Interviewer: What chemical problem does this site on ClpS, the Clp protease adapter protein of Escherichia coli, pose for an antibody?

Designer: Its helices and loops mix greasy side chains with acids and other polar groups. A binder has to cover the former while leaving the latter hydrogen-bonded, either to itself or to water.

Interviewer: The target sequence is: MGKTNDWLDFDQLAEEKVRDALKPPSMYKVILVNDDYTPMEFVIDVLQKFFSYDVERATQLMLAVHYQGKAICGVFTAEVAETKVAMVNKYARENEHPLLCTLEKA

The starting antibody Fv is: VH: EVQLVQSGAEVKKPGESLKISCKGSGYKSIINIIGWVRQMPGKGLEWMGMIVMIISQARYSPSFQGQVTISADKSITTAYLQWSSLKASDTAMYYCARIILDGNITMIEPWGQGTLVTVSS VL: DIVMTQTPLSSPVTLGQPASISCRSSQSLVRFGGNSMLSWLQQRPGQPPRLLIYKVSNRYSGVPDRFSGSGAGTDFTLKISRVEAEDVGVYYCMQNAQELGTFGGGTKVEIK

Predicted structure:
């Protein structure tokens, strides 16, 4: 069987495989968090590159990060959210920025 | 180097309309934010509002909301401040300034040279 | 809105002597990164304002080291260690913690 979504709550890790396939997935917010150093153009780049926003929407979200301290970039299943967070954080560190991407259950 | 050049001084009568400009040059970023500041004769500085040029979205301080219109033409990198009906109390020096967002830092530099608006009967 | 209160309103200073300007905010200027968002501007007679100091204590490019900023929370100070003739003008504090900032009322520095 090729479908593997629905397992963290399978808390004995291997024992909930079938049951998880029948439940709707838990959803997670992917969040960018403001800091003192990351340039606003890099935040826009991240939003366009990893979340497919156009420049106008990315700019609005960047302003929310700057003025409100954080912004929700999207809502995804656990596996997708974890991948987005890992990719964004890796990209930020490769570009020598401290920008932090986190997730929380929706 | 970024420079802001404002339109020339204006002498107007109450009830007249006016639109003054702030033209930028030397921008390195596609995200340009221009603020407008009033300085009444012998008084301090007051933020009037700002515009995020690429999205043409203006924000106003509460005392200026509904009193002026801030707009932009991004194709010529120019911001505008405009009155539909001037009052004698609008007599002041008006500055534009670039608002730089660099991480969690806000810097206000450079400033335009100012536009003196005189409104008298 | 955050109210910025400057004292004194006027600071006459003998050439070569220090000057100290206070700025108090009605609420904390600390942002999400832990820094206070407080700037100092200088306006020389007949000129537009210019940035001196941002984020409490950081001198902007080209600002002489006789200018220094300090403070935390709601209380901030600009010091000029030895006032020169070119330092005559009005000094403003400004908060950048909100979407639109607010200015203090200004402090006139003049040579007596």
């Amino acid at each position: 069987m090729g479908k593997t979504n629905d397992w963290l709550d399978f808390d004995q890790l291997a024992e909930e495989k079938v049951r998880d396939a029948l439940k709707p997935p838990s959803m997670y917010k992917v969040i960018l968090v403001n800091d003192d150093y990351t340039p606003m153009e890099f935040v826009i780049d991240v939003l366009q590159k990893f979340f497919s926003y156009d420049v106008e929407r990315a700019t609005q979200l960047m302003l929310a990060v700057h003025y409100q301290g954080k912004a929700i970039c999207g809502v995804f299943t656990a596996e997708v959210a974890e991948t987005k967070v890992a990719m964004v954080n890796k990209y930020a560190r490769e570009n020598e920025h401290p920008l932090l991407c986190t997730l929380e259950k929706a | 180097e970024v420079q802001l050049v404002q339109s020339g001084a204006e002498v107007k009568k109450p009830g007249e309309s006016l639109k003054i400009s702030c033209k930028g040059s030397g921008y390195k970023s596609i995200i340009n934010i221009i603020g407008w500041v009033r300085q009444m004769p012998g008084k301090g500085l007051e933020w009037m509002g700002m515009i995020v040029m690429i999205i043409s979205q203006a924000r106003y301080s509460p005392s200026f909301q509904g009193q002026v219109t801030i707009s932009a033409d991004k194709s010529i990198t120019t911001a505008y401040l405009q009155w539909s009906s001037l009052k004698a109390s609008d007599t002041a020096m008006y500055y534009c300034a670039r608002i730089i967002l660099d991480g969690n830092i806000t810097m206000i530099e450079p400033w335009g040279q100012g536009t003196l608006v005189t409104v008298s009967s | 809105d955050i109210v910025m209160t400057q004292t004194p309103l006027s600071s006459p200073v003998t050439l070569g002597q220090p000057a100290s300007i206070s700025c108090r905010s009605s609420q904390s200027l600390v942002r999400f990164g832990g820094n206070s968002m407080l700037s100092w501007l200088q306006q020389r007679p007949g000129q537009p304002p210019r940035l001196l100091i941002y984020k409490v204590s950081n001198r902007y490019s080209g600002v002489p080291d006789r200018f220094s900023g300090s403070g935390a929370g709601t209380d901030f100070t600009l010091k000029i260690s030895r006032v020169e003739a070119e330092d005559v003008g009005v000094y403003y504090c400004m908060q950048n913690a909100q979407e639109l900032g607010t200015f203090g009322g200004g402090t006139k520095v003049e040579i007596k």

How should I read your answers?

Designer: Every structure and outcome here is computed, and none is measured. Binder residues carry HC for the heavy chain or LC for the light chain, numbered sequentially along each. Residues without a prefix belong to the target.

At the start, the first two HC loops meet helical residues including M40, E41, T59 and L63. The third hydrogen-bonds to D36, T38 and H66, while the LC reaches D36 and the stretch from H66 to G69.

Interviewer: The first round swaps I to F at HC position 30, D to I at HC 102, and Q to E at LC 98. What is the expected effect on binding?

Designer: It is expected to enhance binding, so all three enter the baseline. HC F30 rests against E41 and I44, where isoleucine only grazes the target. HC I102 lies against Y37, replacing an aspartate that hardly reaches P39. LC 98 stays marginal. The added nonpolar contact plausibly helps, but no single swap can take the credit.

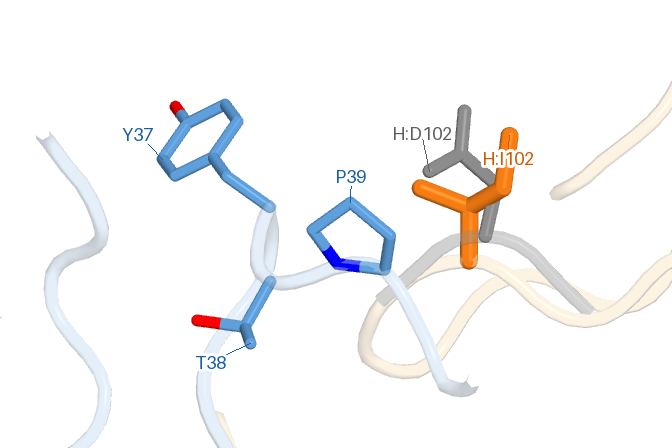
D to I at HC 102, with the old side chain gray, the new one orange, and target Y37, T38 and P39 blue. Only one of the repeated predictions is pictured each time, with dashes for its possible hydrogen bonds; only those that persist from model to model count as bonds in the text.

Interviewer: F to E at LC position 32: keep or toss?

Designer: Toss; predicted binding worsens. In the baseline, this ring in the first LC loop covers V33, N34 and G69, whereas glutamate retains only G69. New hydrogen bonds from HC N104 apparently cannot repay the lost coverage.

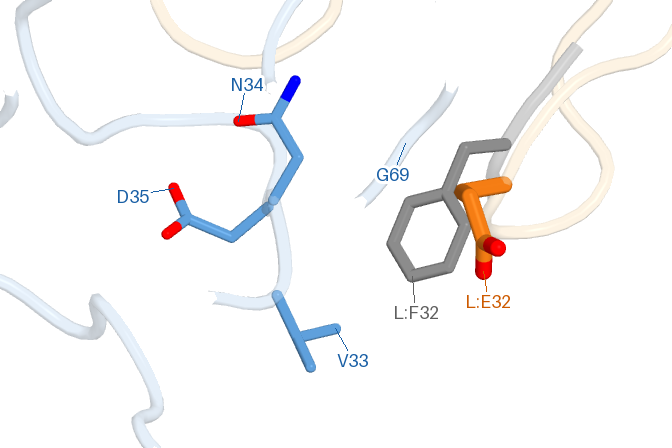
F to E at LC 32, beside target V33, N34, D35 and G69.

Interviewer: After N to S at HC position 104 and N to Y at LC 35, does the antibody bind more or less avidly?

Designer: Less avidly, the prediction says, so neither stays. Serine preserves the hydrogen bonds to D36 and the D35 backbone, but loses asparagine's close fit against D36. Tyrosine adds its own packing and hydrogen bond there. These contacts do not readily explain the decline.

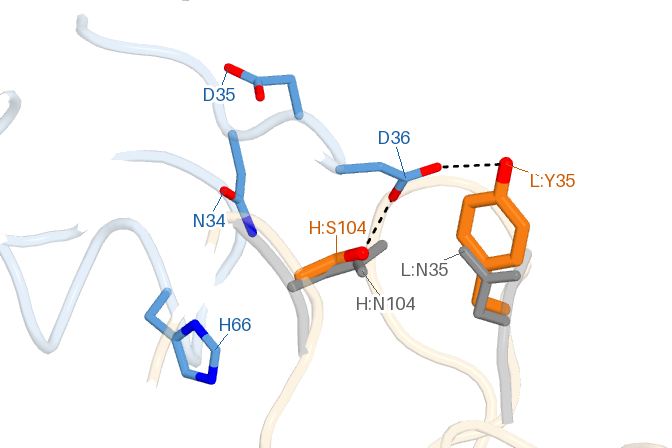
N to S at HC 104 and N to Y at LC 35, with target N34, D35, D36 and H66.

Interviewer: What should we expect from F to Y at HC position 30, I to L at HC 31, and A to L at LC 97?

Designer: Essentially no effect on predicted binding, and the baseline stands. HC Y30 gains a hydrogen bond to the E41 backbone but leaves I44. HC L31 trades I44 for M62, and LC 97 still only brushes Y67. Gains and losses may cancel.

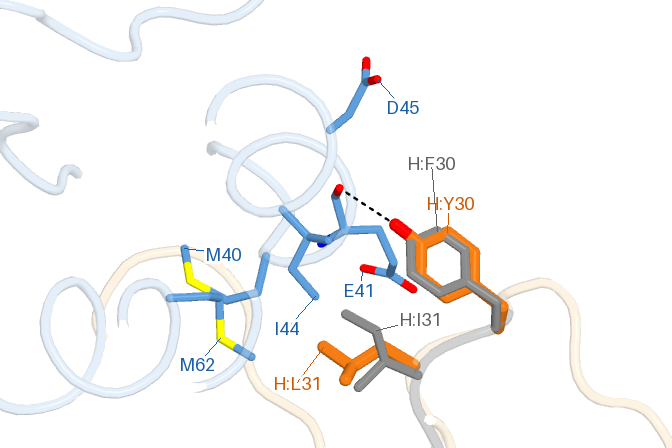
I to L at HC 31 and F to Y at HC 30, with target M40, E41, I44, D45 and M62.

Interviewer: Q to L at HC position 57: keep or toss, binding-wise?

Designer: Keep; modelled binding improves, giving a new baseline. In the second HC loop, glutamine skims E56 and Q60, and leucine skims Q60 and L63, which explains little. HC I31 picks up M62, so the benefit could be indirect.

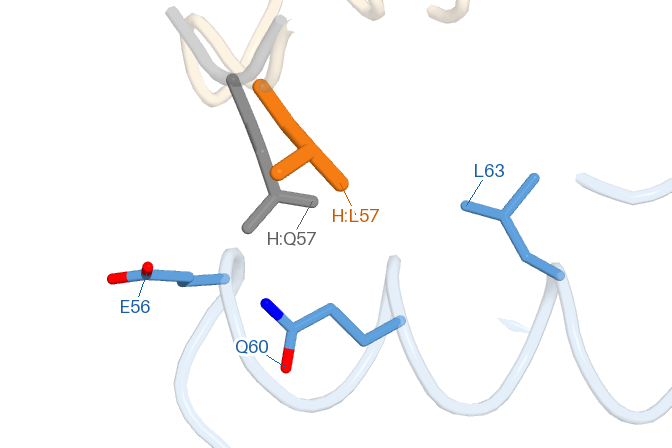
Q to L at HC 57, near target E56, Q60 and L63.

Interviewer: With E to V at LC position 99, is binding more or less avid?

Designer: Slightly less avid, as modelled, so glutamate stays. Valine, in the third LC loop, keeps the contact with Y67 and adds T4 and W7 near the target's amino terminus. Elsewhere, HC I55 loses V55. Touching more of the target does not necessarily make a better design.

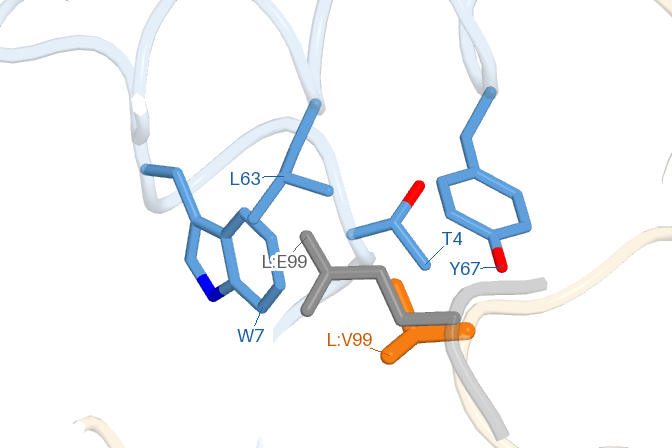
E to V at LC 99, with target T4, W7, L63 and Y67.

Interviewer: On this baseline, what is the expected effect of F to E at LC position 32?

Designer: It is expected to diminish binding, though with some doubt, and is not carried forward. Phenylalanine now lies against V33 and G69, and glutamate again holds only G69. Losing V33 may be the cost.

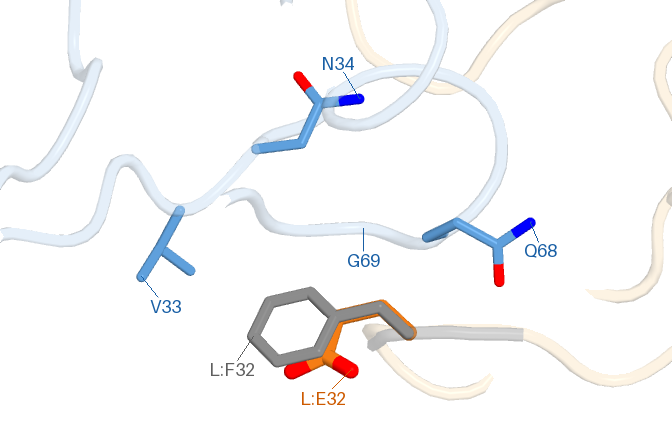
F to E at LC 32, near target V33, N34, Q68 and G69.

Interviewer: T to E at HC position 106: keep or toss?

Designer: Toss; computed binding is far worse. Threonine in the third HC loop hydrogen-bonds to H66, while the longer glutamate bonds to Y67 instead. I infer that a short hydroxyl side chain suits the spacing to H66, and that an added negative charge may be costly near this acidic site.

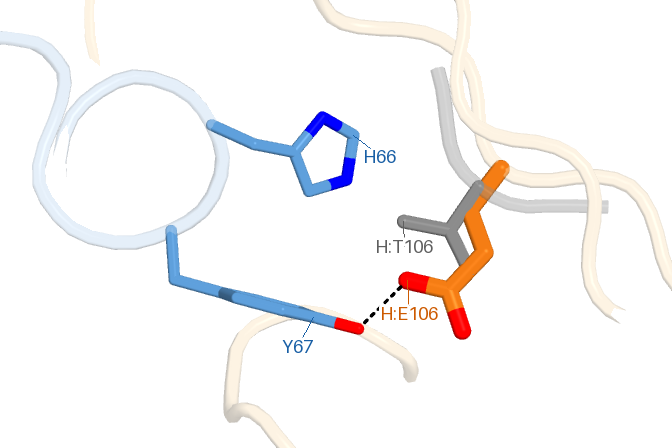
T to E at HC 106, with target H66 and Y67.

Interviewer: After I to H at HC position 54, does it bind more or less avidly?

Designer: More avidly, by prediction, and histidine joins the baseline. Isoleucine simply leans on T59. Histidine preserves that contact and adds a hydrogen bond. Threonine offers both a methyl and a hydroxyl, so a polar ring plausibly matches it better than pure hydrocarbon does.

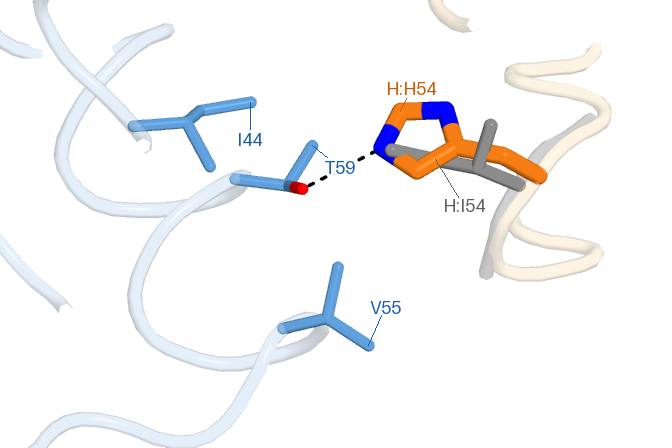
I to H at HC 54, with target I44, V55 and T59.

Interviewer: What is F to P at HC position 30 expected to do?

Designer: It is expected to diminish binding, so phenylalanine remains. Proline gives up E41 and I44 and finds no lasting contact, while neighboring HC S29 loses its hydrogen bond to E41. Removing the ring and constraining the backbone probably outweigh the new contacts with M40 elsewhere.

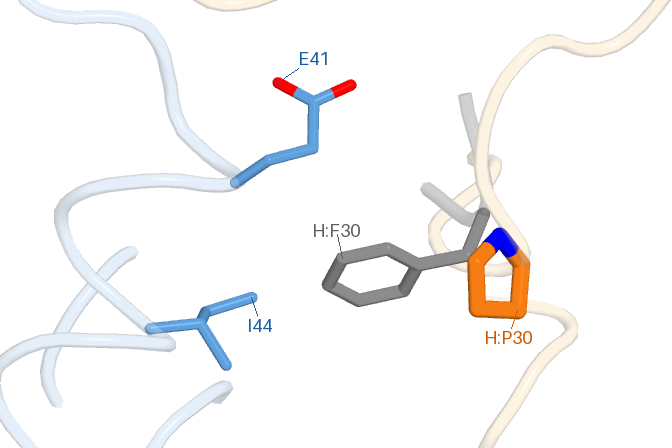
F to P at HC 30, with target E41 and I44.

Interviewer: I to L at HC position 31, with G to L at LC 33: keep or toss?

Designer: Keep both; predicted binding improves slightly. HC L31 holds M40, E41 and I44 as isoleucine does, and also reaches M62. LC L33 meets D35, where glycine has no stable contact. Either could contribute. Unlike in the earlier round with HC L31, the I44 contact survives, although the companion swaps differ too.

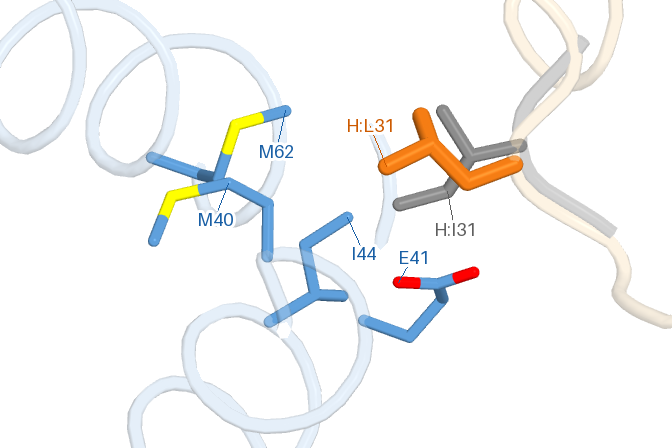
I to L at HC 31, among target M40, E41, I44 and M62.

Interviewer: Does V to I at HC position 52 make binding more or less avid?

Designer: Slightly more avid in the model, so it enters the baseline. Valine scarcely reaches T59 and L63, while isoleucine settles against both. The extra carbon seems to close a small gap along that helix. HC L101 also gains a backbone hydrogen bond with M40.

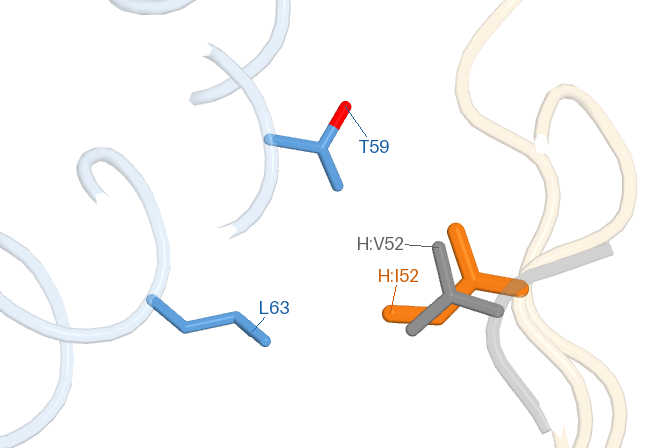
V to I at HC 52, beside target T59 and L63.

Interviewer: What is the expected effect of I to T at HC position 105 together with F to E at LC 32?

Designer: No appreciable effect is expected, and neither is adopted. HC 105 is peripheral with either side chain. LC F32 now covers only G69, and glutamate covers Q68 and G69. The ring may have less to lose on this baseline, though the paired swap could mask a cost. A salt bridge between LC K55 and D36 also disappears.

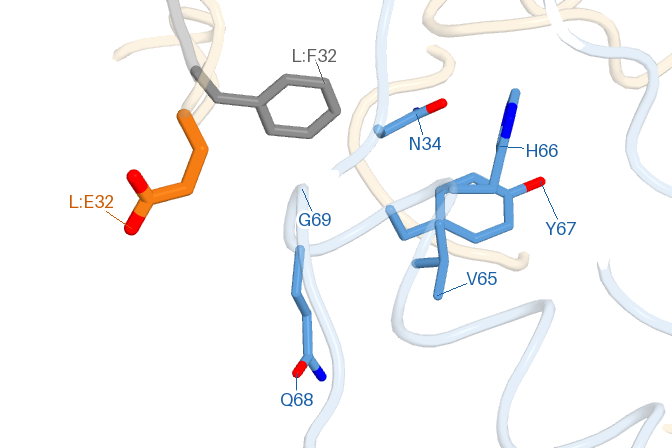
F to E at LC 32, with target N34 and V65 through G69.

Interviewer: A to Y at LC position 97: keep or toss?

Designer: Either, since predicted binding is about the same; the baseline retains alanine. Despite its size, tyrosine only brushes Y67, as alanine and leucine do. LC R31 gains contact with Y67 while LC K55 loses its salt bridge, possibly an even trade.

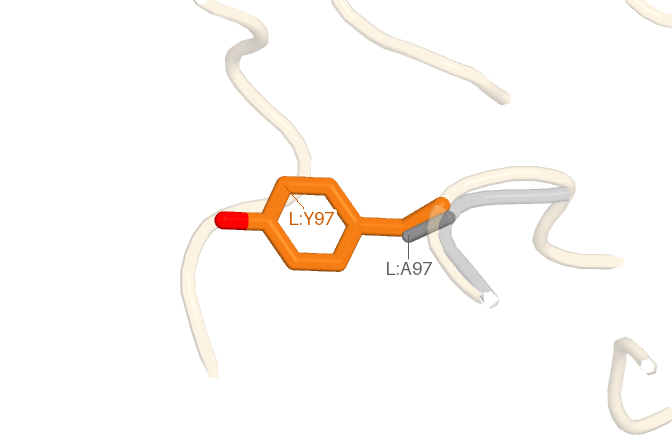
A to Y at LC 97, with no target residue close enough to be drawn.

Interviewer: After I to T at HC position 105, M to K at HC 107, and F to E at LC 32, is binding more or less avid?

Designer: Apparently neither; modelled binding looks unchanged, and so is the baseline. HC 107 makes no persistent contact as methionine or lysine, HC 105 stays at the fringe, and LC 32 touches G69 either way. The swapped side chains seem to alter little that the target meets.

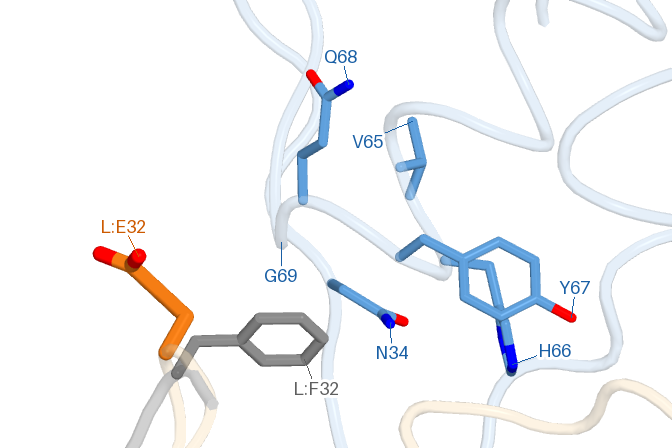
F to E at LC 32, alongside target N34 and V65 through G69.

Interviewer: What do you expect from L to D at HC position 57 and F to V at LC 32?

Designer: About the same predicted binding, so neither is carried forward. Aspartate turns a glancing contact with Q60 into a hydrogen bond, and valine preserves the contact with G69. However, HC I52 loses L63, which may offset any gain.

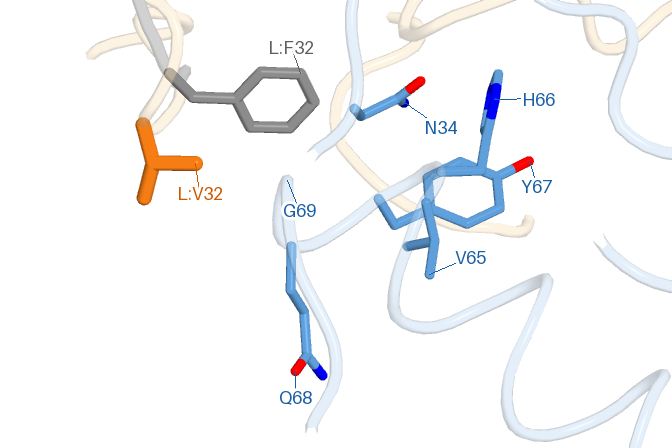
F to V at LC 32, with target N34 and V65 through G69.

Interviewer: Which design comes out best overall?

Designer: The one carrying HC F30, L31, I52, H54, L57 and I102, plus LC L33 and E98. It is predicted to bind far better than the start, and its interface is modelled with confidence.

Its sequence is: VH: EVQLVQSGAEVKKPGESLKISCKGSGYKSFLNIIGWVRQMPGKGLEWMGMIIMHISLARYSPSFQGQVTISADKSITTAYLQWSSLKASDTAMYYCARIILIGNITMIEPWGQGTLVTVSS VL: DIVMTQTPLSSPVTLGQPASISCRSSQSLVRFLGNSMLSWLQQRPGQPPRLLIYKVSNRYSGVPDRFSGSGAGTDFTLKISRVEAEDVGVYYCMQNAEELGTFGGGTKVEIK

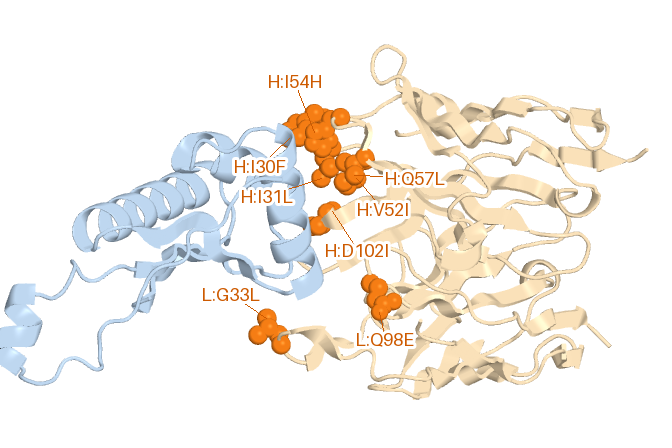
The whole final complex, with the target pale blue, the binder pale orange, and side chains that differ from the start as orange spheres.

Interviewer: What does this target want from a binder?

Designer: Along the helices, the predictions favor well-fitted nonpolar side chains: phenylalanine at HC 30 against E41 and I44, an aliphatic residue at HC 31 against M40, and isoleucines at HC 52 and 55 around T59. At HC 54, they favor a ring that both covers T59 and hydrogen-bonds to it.

The third HC loop combines nonpolar contacts from HC L101 and I102 with a polar network. The HC G103 backbone bonds to N34, T38 and H66, HC N104 to D35 and D36, and HC T106 to H66. LC K55 supplies a positive partner for D36, while LC F32 and E99 cover G69 and Y67.

Above all, the predictions argue against glutamate at HC 106. They also disfavor proline at HC 30, serine at HC 104 paired with tyrosine at LC 35, and glutamate at LC 32 when the ring there reaches V33. Extra bulk at LC 97, which hardly reaches the target, brings no predicted gain.